# Exploring an antibody's grip on a Gluconobacter protein

The starting design is an antibody Fv whose heavy chain (HC) and light chain (LC) sit across a loop and neighbouring helices of a carph-isopro domain-containing protein from Gluconobacter.

Target: MANNAEEIVEILGGPSKAARLVGVKPPSIMGWRYRGRIPTKRIPQIIEAAKRLDPPVHLEPNDFFQLEDVR

Starting design: VH: QVQLVQSGAEVKKPGASVKVSCKASGYTSTIDTFSWVRQAPGQGIEWMGWILFGFSSKNYAQKVQGRVTMTTDRSTSTAYMDLRSLRSDDTAVYYCARHPVVLQGDPNEELRMDVWGQGTTVTVSS VL: DVVMTQSPLSLPVTLGQPASISCRSSQSLLNSNGYTYLNWFQQRPGQSPRRLIYKVSNRDSGVPDRFSGSGSGTDFTLKISRVEAEDVGFYYCMQILNSPHTFGGGTKVEIK

Predicted structure:
Amino acid sequence: MANNAEEIVEILGGPSKAARLVGVKPPSIMGWRYRGRIPTKRIPQIIEAAKRLDPPVHLEPNDFFQLEDVR
Amino acid sequence: QVQLVQSGAEVKKPGASVKVSCKASGYTSTIDTFSWVRQAPGQGIEWMGWILFGFSSKNYAQKVQGRVTMTTDRSTSTAYMDLRSLRSDDTAVYYCARHPVVLQGDPNEELRMDVWGQGTTVTVSS
Amino acid sequence: DVVMTQSPLSLPVTLGQPASISCRSSQSLLNSNGYTYLNWFQQRPGQSPRRLIYKVSNRDSGVPDRFSGSGSGTDFTLKISRVEAEDVGFYYCMQILNSPHTFGGGTKVEIK
Repeated sequence: MANNAEEIVEILGGPSKAARLVGVKPPSIMGWRYRGRIPTKRIPQIIEAAKRLDPPVHLEPNDFFQLEDVR
Repeated sequence: QVQLVQSGAEVKKPGASVKVSCKASGYTSTIDTFSWVRQAPGQGIEWMGWILFGFSSKNYAQKVQGRVTMTTDRSTSTAYMDLRSLRSDDTAVYYCARHPVVLQGDPNEELRMDVWGQGTTVTVSS
Repeated sequence: DVVMTQSPLSLPVTLGQPASISCRSSQSLLNSNGYTYLNWFQQRPGQSPRRLIYKVSNRDSGVPDRFSGSGSGTDFTLKISRVEAEDVGFYYCMQILNSPHTFGGGTKVEIK
């Protein structure tokens, strides 16, 4: 299973900081990590949130997915 | 104190590949952006891309998109830049640089310091 | 892409005298987080680039007080209050607000 959710959450500073930066509740972050997938509707919101890091981090939609073989 | 040591000079023929390494010494665990830039003889500095150390998140300059792969290895504290299908206009000194990502108000000034490697000369000629 | 324009391209100076380098960006470098992401780099002859100034006016550790940065929006200046022999080399401004990150064309500082 690809788990870009873990990477993205770490880039944003961990679950608590990511929740504050993105503007969601911590259980939402934990749900993304558990499923290993960030909801597609949240991707633009997270990209904009990462630009507010210091210095800015420029994520692209492709950063939310990993290449892996489908079984 | 972080230092970046790059691999040695390379001479390549058109069509070959080169992989430049950038080893961080004194490195401690933080979220770091590693950038690669290059400087052709007598020219200014051209940005090639960045990678978050230890993560898959990366971004490449359009000019080299499709020919470059940037990777990292946590176990050796090393960043890599692999440039394929070399052309004569890829002749340059290649630099890696470390840019930490810091939270607002972080008092540790070392976490905000840029560090640059010594450069790796890559010459592409027939 | 954000275009960074430096002037002058060449700056001969007398030892002990001030030097001033201008950088203009094609669009504002102010982020919604309140910071302006304009950096200055020094490249001495035969050496790698070294960041001197980040976020317009903040000196990196170990950078002498004679270097200062100022500006806002799209217009920025690097000043050396009293040029020393070791200051010979190229100076670049760089923006990191937008990807791709872009550099100015450089300014050569030399002793006349």

Numbering runs sequentially along each chain, without an antibody scheme. Binder residues carry HC or LC, and all others belong to the target.

On the target loop, D54 forms a salt bridge with LC K55 and hydrogen bonds with LC Y37 and the HC V102 backbone, while H58 rests against HC W50 and LC S99. Nearby, HC L52 and HC F55 cover I11 on a helix.

Every structure and binding effect here comes from computation, not experiment. Each candidate is built on and compared with the parent, the best design so far.

## 1. HC K58D and LC Y37V

Q: HC K58 grazes D63, while LC Y37 hydrogen-bonds to D54 and lies against D54, P55 and P56. Does the HC K58D, LC Y37V variant hold the target more tightly?

A: Seemingly not; its predicted grip loosens sharply. No reliable pose emerges, so contacts cannot explain the loss, though valine may be too small to replace the ring.

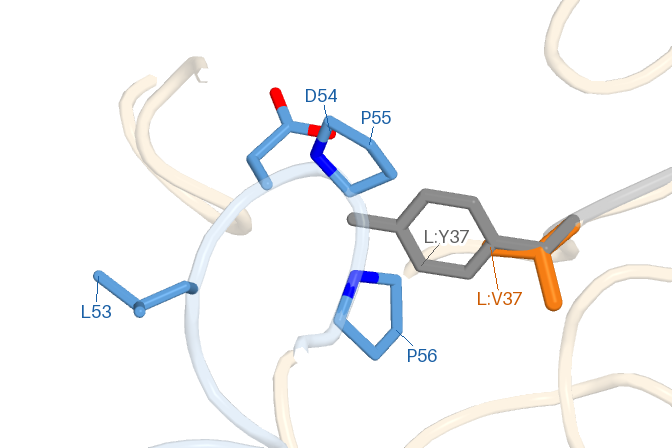
LC Y37V is overlaid on the parent's pose beside target L53 to P56, with the old side chain gray, the new one orange and target residues blue. In every panel, a dashed line is a polar contact in that particular model; the discussion ignores those that don't recur across predictions.

## 2. HC W50Y and LC Y37D

Q: HC W50 leans on H58, and LC Y37 on D54 to P56. Does HC W50Y with LC Y37D strengthen, weaken or preserve binding?

A: Weakens it greatly, by this estimate. The pose is again uncertain. An aspartate near D54 could repel it, but the smaller HC ring may also contribute.

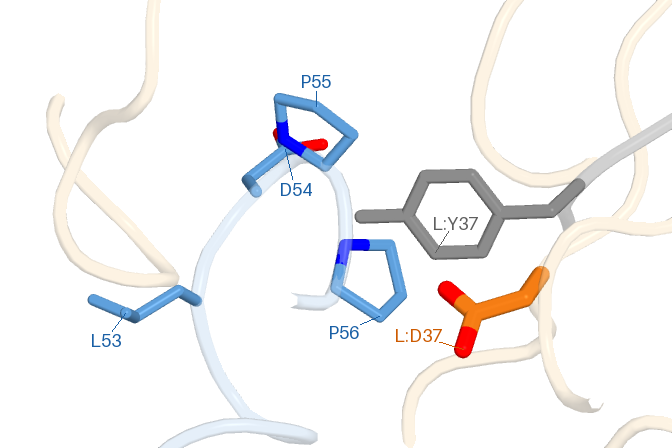
LC Y37D is shown with target L53, D54, P55 and P56.

## 3. HC S57M and LC Y35L

Q: HC S57 touches D63, and LC Y35 rests on D54. Would HC S57M with LC Y35L tighten or loosen the grip?

A: Loosen it, the model predicts. Methionine reaches L59 as well as D63, but leucine only skims D54. The pose shifts, drawing HC W50 and LC S99 off H58, which may outweigh the contacts gained elsewhere.

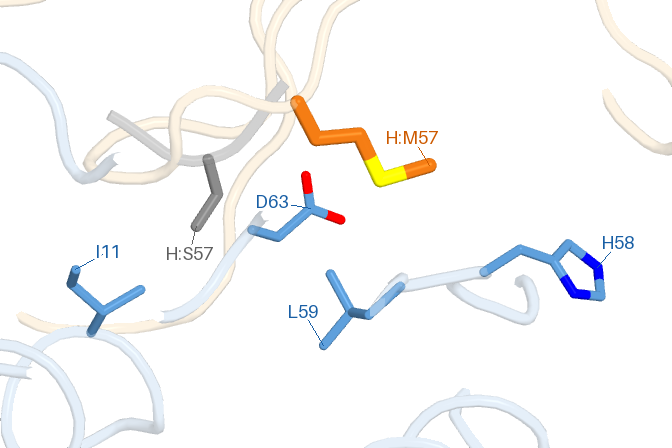
HC S57M appears with target I11, H58, L59 and D63.

## 4. LC L97T/N98Q

Q: The LC L97 backbone hydrogen-bonds to H58, which LC N98 brushes. Does LC L97T/N98Q gain or lose affinity?

A: It gains predicted affinity and becomes the parent. The contacts stay the same, leaving the gain unexplained.

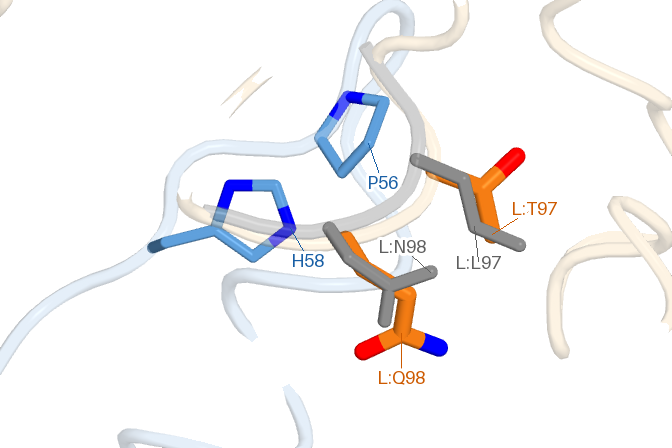
LC L97T/N98Q is shown beside target P56 and H58.

## 5. HC S57V/L103F

Q: In this parent, HC S57 only skims E7, I11, L59 and D63, and HC L103 grazes K17. Does HC S57V/L103F hold on more tightly?

A: Seemingly yes, by the calculation, and both substitutions carry forward. Valine settles against I11, L59 and D63, while phenylalanine spans L12, G13, K17 and L53. Both plausibly bury nonpolar surface that was loosely covered, though their shares cannot be separated.

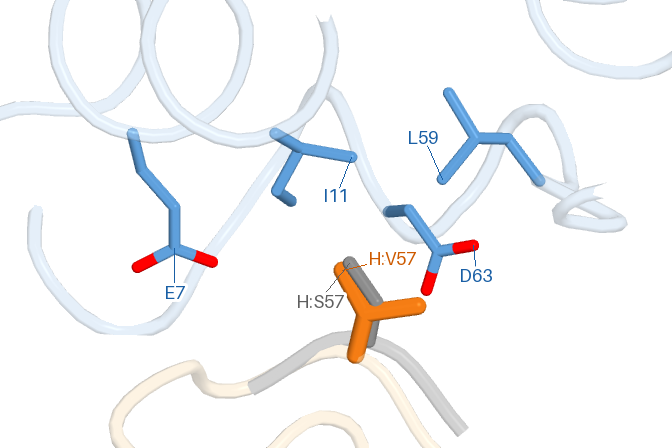
HC S57V appears with target E7, I11, L59 and D63.

## 6. LC N33D/D60A/S99A

Q: LC N33 rests on R52 and hydrogen-bonds to the R52 and L53 backbone. LC D60 has no lasting contact, and LC S99 touches H58. What is the best estimate for LC N33D/D60A/S99A?

A: Much weaker predicted binding. Alanine still meets H58 and aspartate still meets R52, but the backbone bonds vanish, as expected without asparagine's amide donor. LC Y35 also leaves D54, and LC Y37 loses its bond there. These losses may matter, but no single substitution can be blamed.

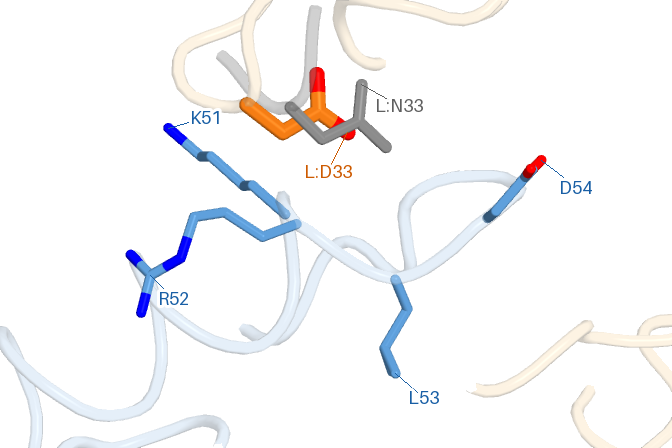
LC N33D is shown with target K51, R52, L53 and D54.

## 7. HC F55Y and LC N31G/N33Y

Q: HC F55 covers E7, E10 and I11. LC N31 hydrogen-bonds to the backbone of K51, and LC N33 to that of R52 and L53. Would HC F55Y with LC N31G/N33Y tighten or loosen the grip?

A: Loosen it, as modelled. HC Y55 keeps the same neighbours and LC Y33 lies against E48 and R52, but LC G31 makes no stable contact. Losing the asparagines' hydrogen bonds is a plausible cause.

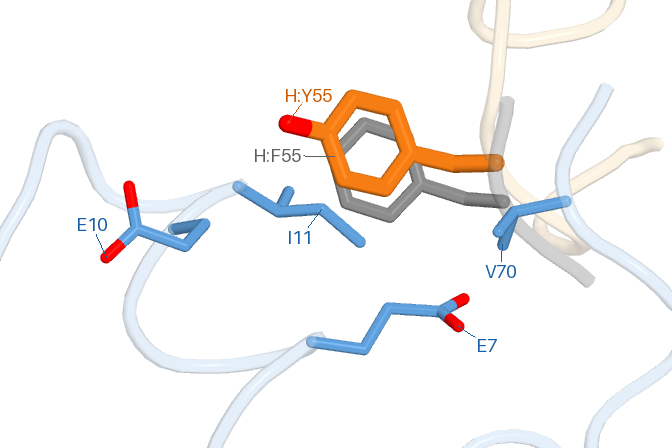
HC F55Y appears with target E7, E10, I11 and V70.

## 8. LC Q98H/S99A

Q: LC Q98 brushes H58, and LC S99 sits against it. Does LC Q98H/S99A gain or lose affinity?

A: Neither; predicted affinity is about the same, and the parent stays. Both replacements meet H58 as before, although HC W50 slips off it. The serine hydroxyl appears dispensable here.

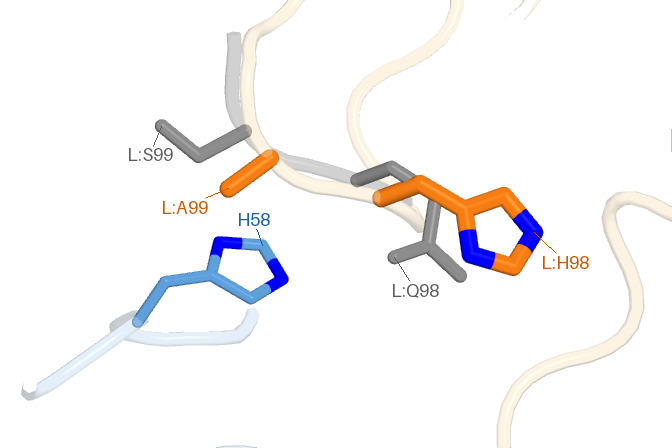
LC Q98H/S99A is shown beside target H58.

## 9. HC V57W/F103Q and LC K55N

Q: HC V57 contacts I11, L59 and D63; HC F103 covers L12, G13, K17 and L53; LC K55 pairs with D54. Does HC V57W/F103Q with LC K55N hold on more tightly?

A: Seemingly not; the computed grip is far looser. Tryptophan reaches further, to N4, I8 and F64, and bonds to E7, while HC S56 loses its E7 bonds. Glutamine bonds to the L12 backbone but rests only on K17, and asparagine hardly reaches D54. The lost salt bridge and nonpolar cover may outweigh the additions.

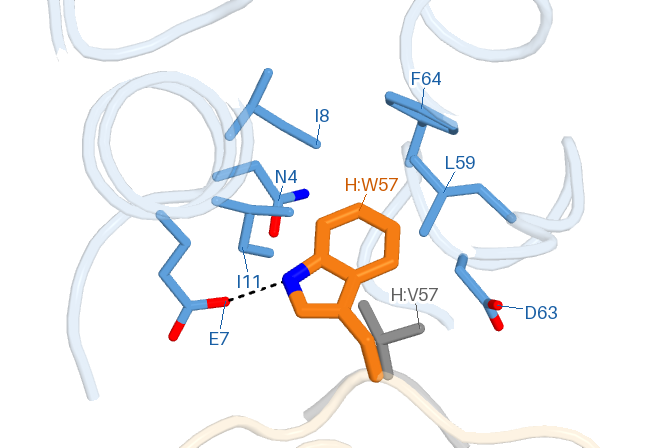
HC V57W appears among target N4, E7, I8, I11, L59, D63 and F64.

## 10. HC F103N and LC Y37S

Q: HC F103 covers the patch around L12 and L53, while LC Y37 bonds to D54 and lines the loop through P56. Does HC F103N with LC Y37S strengthen, weaken or preserve binding?

A: Weakens it substantially, by this estimate. Asparagine merely grazes L21 and L53, and serine keeps only P56. Hydrogen bonds to E60 and K51 disappear too. Small polar groups probably cannot fill the space the rings leave.

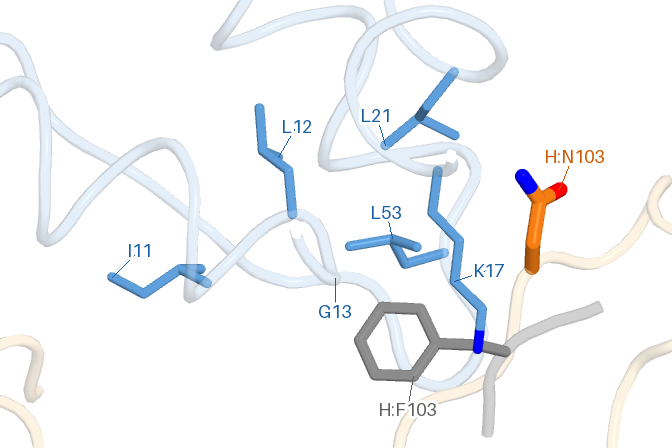
HC F103N is shown with target I11, L12, G13, K17, L21 and L53.

## 11. HC F55R/D106E and LC S32P

Q: HC F55 lies on E7, E10 and I11, HC D106 forms a salt bridge with K17, and LC S32 skims K51 and R52. Would HC F55R/D106E with LC S32P tighten or loosen the grip?

A: Neither, the model suggests, so the parent stays. Arginine retains E7 and I11, glutamate loses the salt bridge, and proline settles on R52. Small gains and losses may cancel.

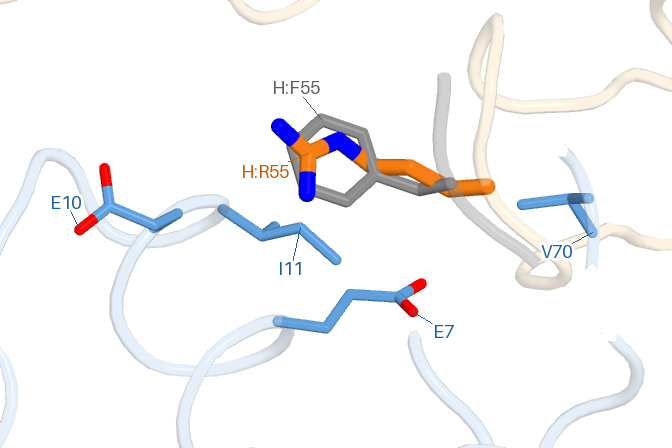
HC F55R appears with target E7, E10, I11 and V70.

## 12. HC I31V/T33L and LC N33D

Q: HC I31 brushes E10 and I11, HC T33 has no regular partner, and LC N33 bonds to the R52 and L53 backbone. Does HC I31V/T33L with LC N33D gain or lose affinity?

A: It gains computed affinity and becomes the parent. Valine rests on I11, leucine grazes P55 and P56, and aspartate touches R52 without the backbone bonds. HC V101 and HC V102 close in on the target loop, perhaps compensating as LC Y37 loses its D54 bond and P55 contact. LC N33D also appears in candidate 6, so it does not settle the outcome alone.

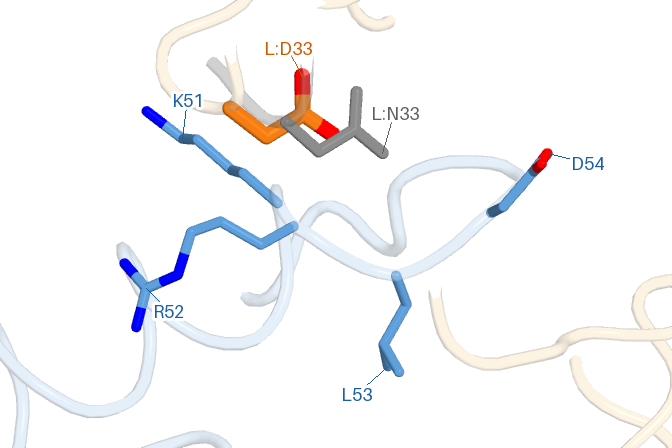
LC N33D is drawn beside target K51, R52, L53 and D54.

## 13. HC V101F and LC N31I

Q: HC V101 nestles against L53, P55 and V57, and LC N31 bonds to the K51 backbone. Does HC V101F with LC N31I hold on more tightly?

A: Seemingly not; its predicted grip loosens greatly. Phenylalanine finds no new partners, isoleucine cannot make the hydrogen bond, and HC V31 and HC V57 leave I11. Extra bulk, the missing bond or both may be responsible.

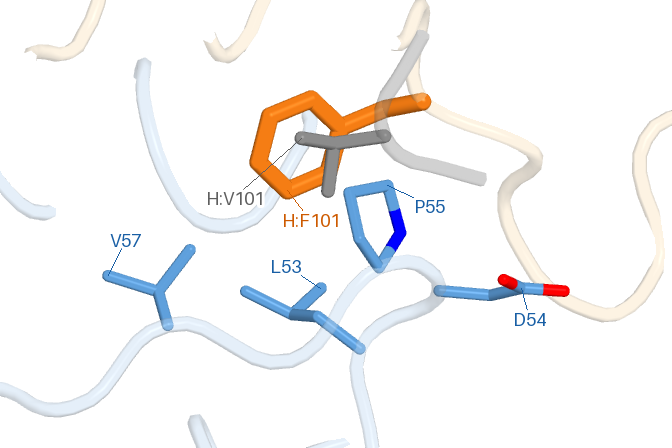
HC V101F is shown with target L53, D54, P55 and V57.

## 14. HC F55R/F103L

Q: HC F55 covers E7, E10 and I11, and HC F103 now spans L12, G13, K17, L21 and L53. Does HC F55R/F103L strengthen, weaken or preserve binding?

A: Weakens it, by this estimate. Arginine forms a salt bridge with E10, but leucine keeps only K17 and L21. Since candidate 11 tolerates HC F55R, albeit in different company, the shrinkage at HC 103 is the likelier cause.

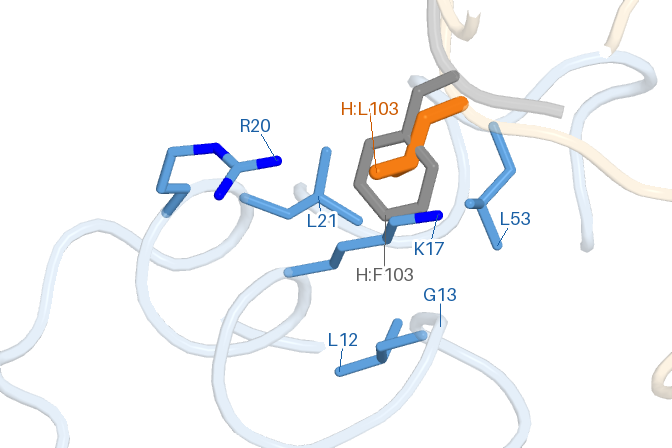
HC F103L appears with target L12, G13, K17, R20, L21 and L53.

## 15. HC F55N and LC N31F/D33N

Q: HC F55 rests on E7, E10 and I11, LC N31 bonds to the K51 backbone, and LC D33 touches R52. Would HC F55N with LC N31F/D33N tighten or loosen the grip?

A: Loosen it considerably, as modelled. HC N55 keeps E7 and I11 and bonds to the E7 backbone. LC F31 meets K51, P56 and H58 without a hydrogen bond, and LC N33 only skims K51 and L53. HC R112 also loses a salt bridge to D54, so disrupted polar anchoring may contribute.

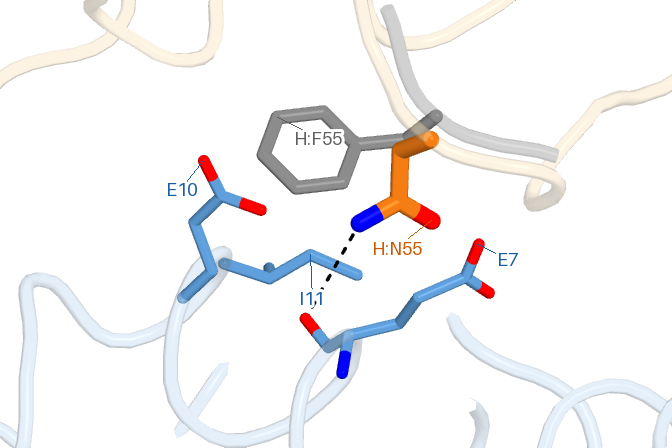
HC F55N is shown with target E7, E10 and I11.

## 16. HC L33A and LC S32K/Y37N

Q: HC L33 grazes P55 and P56, LC S32 brushes E48 and R52, and LC Y37 lies against D54 and P56. Does HC L33A with LC S32K/Y37N gain or lose affinity?

A: It loses a great deal of predicted affinity. Alanine falls out of contact, lysine scarcely reaches E48, and asparagine keeps only P56. LC N31 also loses its K51 bond. The missing tyrosine ring is again a suspect.

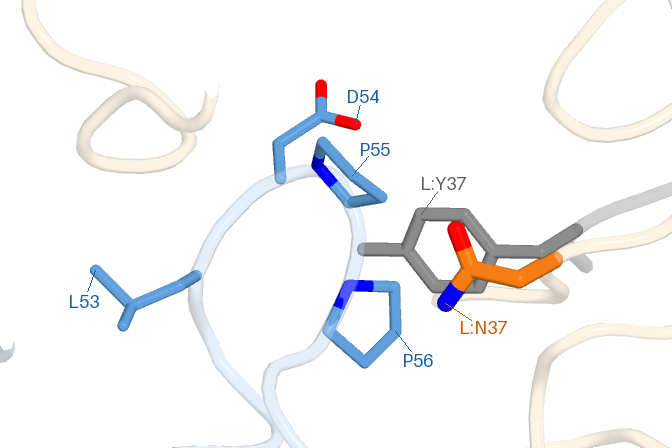
LC Y37N appears with target L53, D54, P55 and P56.

## What this target wants from a binder

Candidate 12 is the best overall, with a confidently modelled interface and much stronger predicted binding than the start. It carries HC I31V/T33L/S57V/L103F and LC N33D/L97T/N98Q.

Final design: VH: QVQLVQSGAEVKKPGASVKVSCKASGYTSTVDLFSWVRQAPGQGIEWMGWILFGFSVKNYAQKVQGRVTMTTDRSTSTAYMDLRSLRSDDTAVYYCARHPVVFQGDPNEELRMDVWGQGTTVTVSS VL: DVVMTQSPLSLPVTLGQPASISCRSSQSLLNSDGYTYLNWFQQRPGQSPRRLIYKVSNRDSGVPDRFSGSGSGTDFTLKISRVEAEDVGFYYCMQITQSPHTFGGGTKVEIK

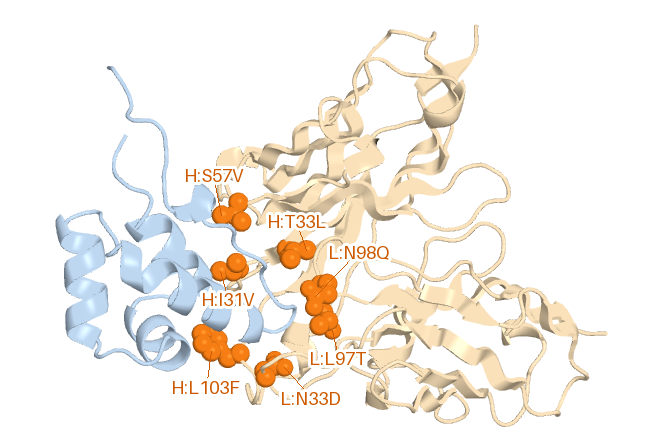
The final complex shows the target in pale blue, the binder in pale orange and the side chains changed from the start as orange spheres.

Substitutions always arrive in groups here, so preferences at single positions are inferences. Along the target loop, the predictions favor positive partners for D54 at LC K55 and HC R112, an aromatic ring at LC Y37, and a side-chain donor for the K51 backbone at LC N31. The HC V102 and LC T97 backbones anchor D54 and H58, HC N59 bonds to E60, and a compact HC V101 fits against P55.

On the helices, they favor nonpolar cover: phenylalanine at HC 103 over L12, L21 and L53, and valines at HC 31 and HC 57 joining HC L52 and HC F55 around I11. There appears to be room for arginine at HC 55, histidine at LC 98 and alanine at LC 99.

The predictions disfavor every candidate that replaces LC Y37, LC N31 or HC F103, even when new contacts form elsewhere. They argue against trading those rings, or the polar anchors on K51 and D54, for side chains that simply touch more of the target.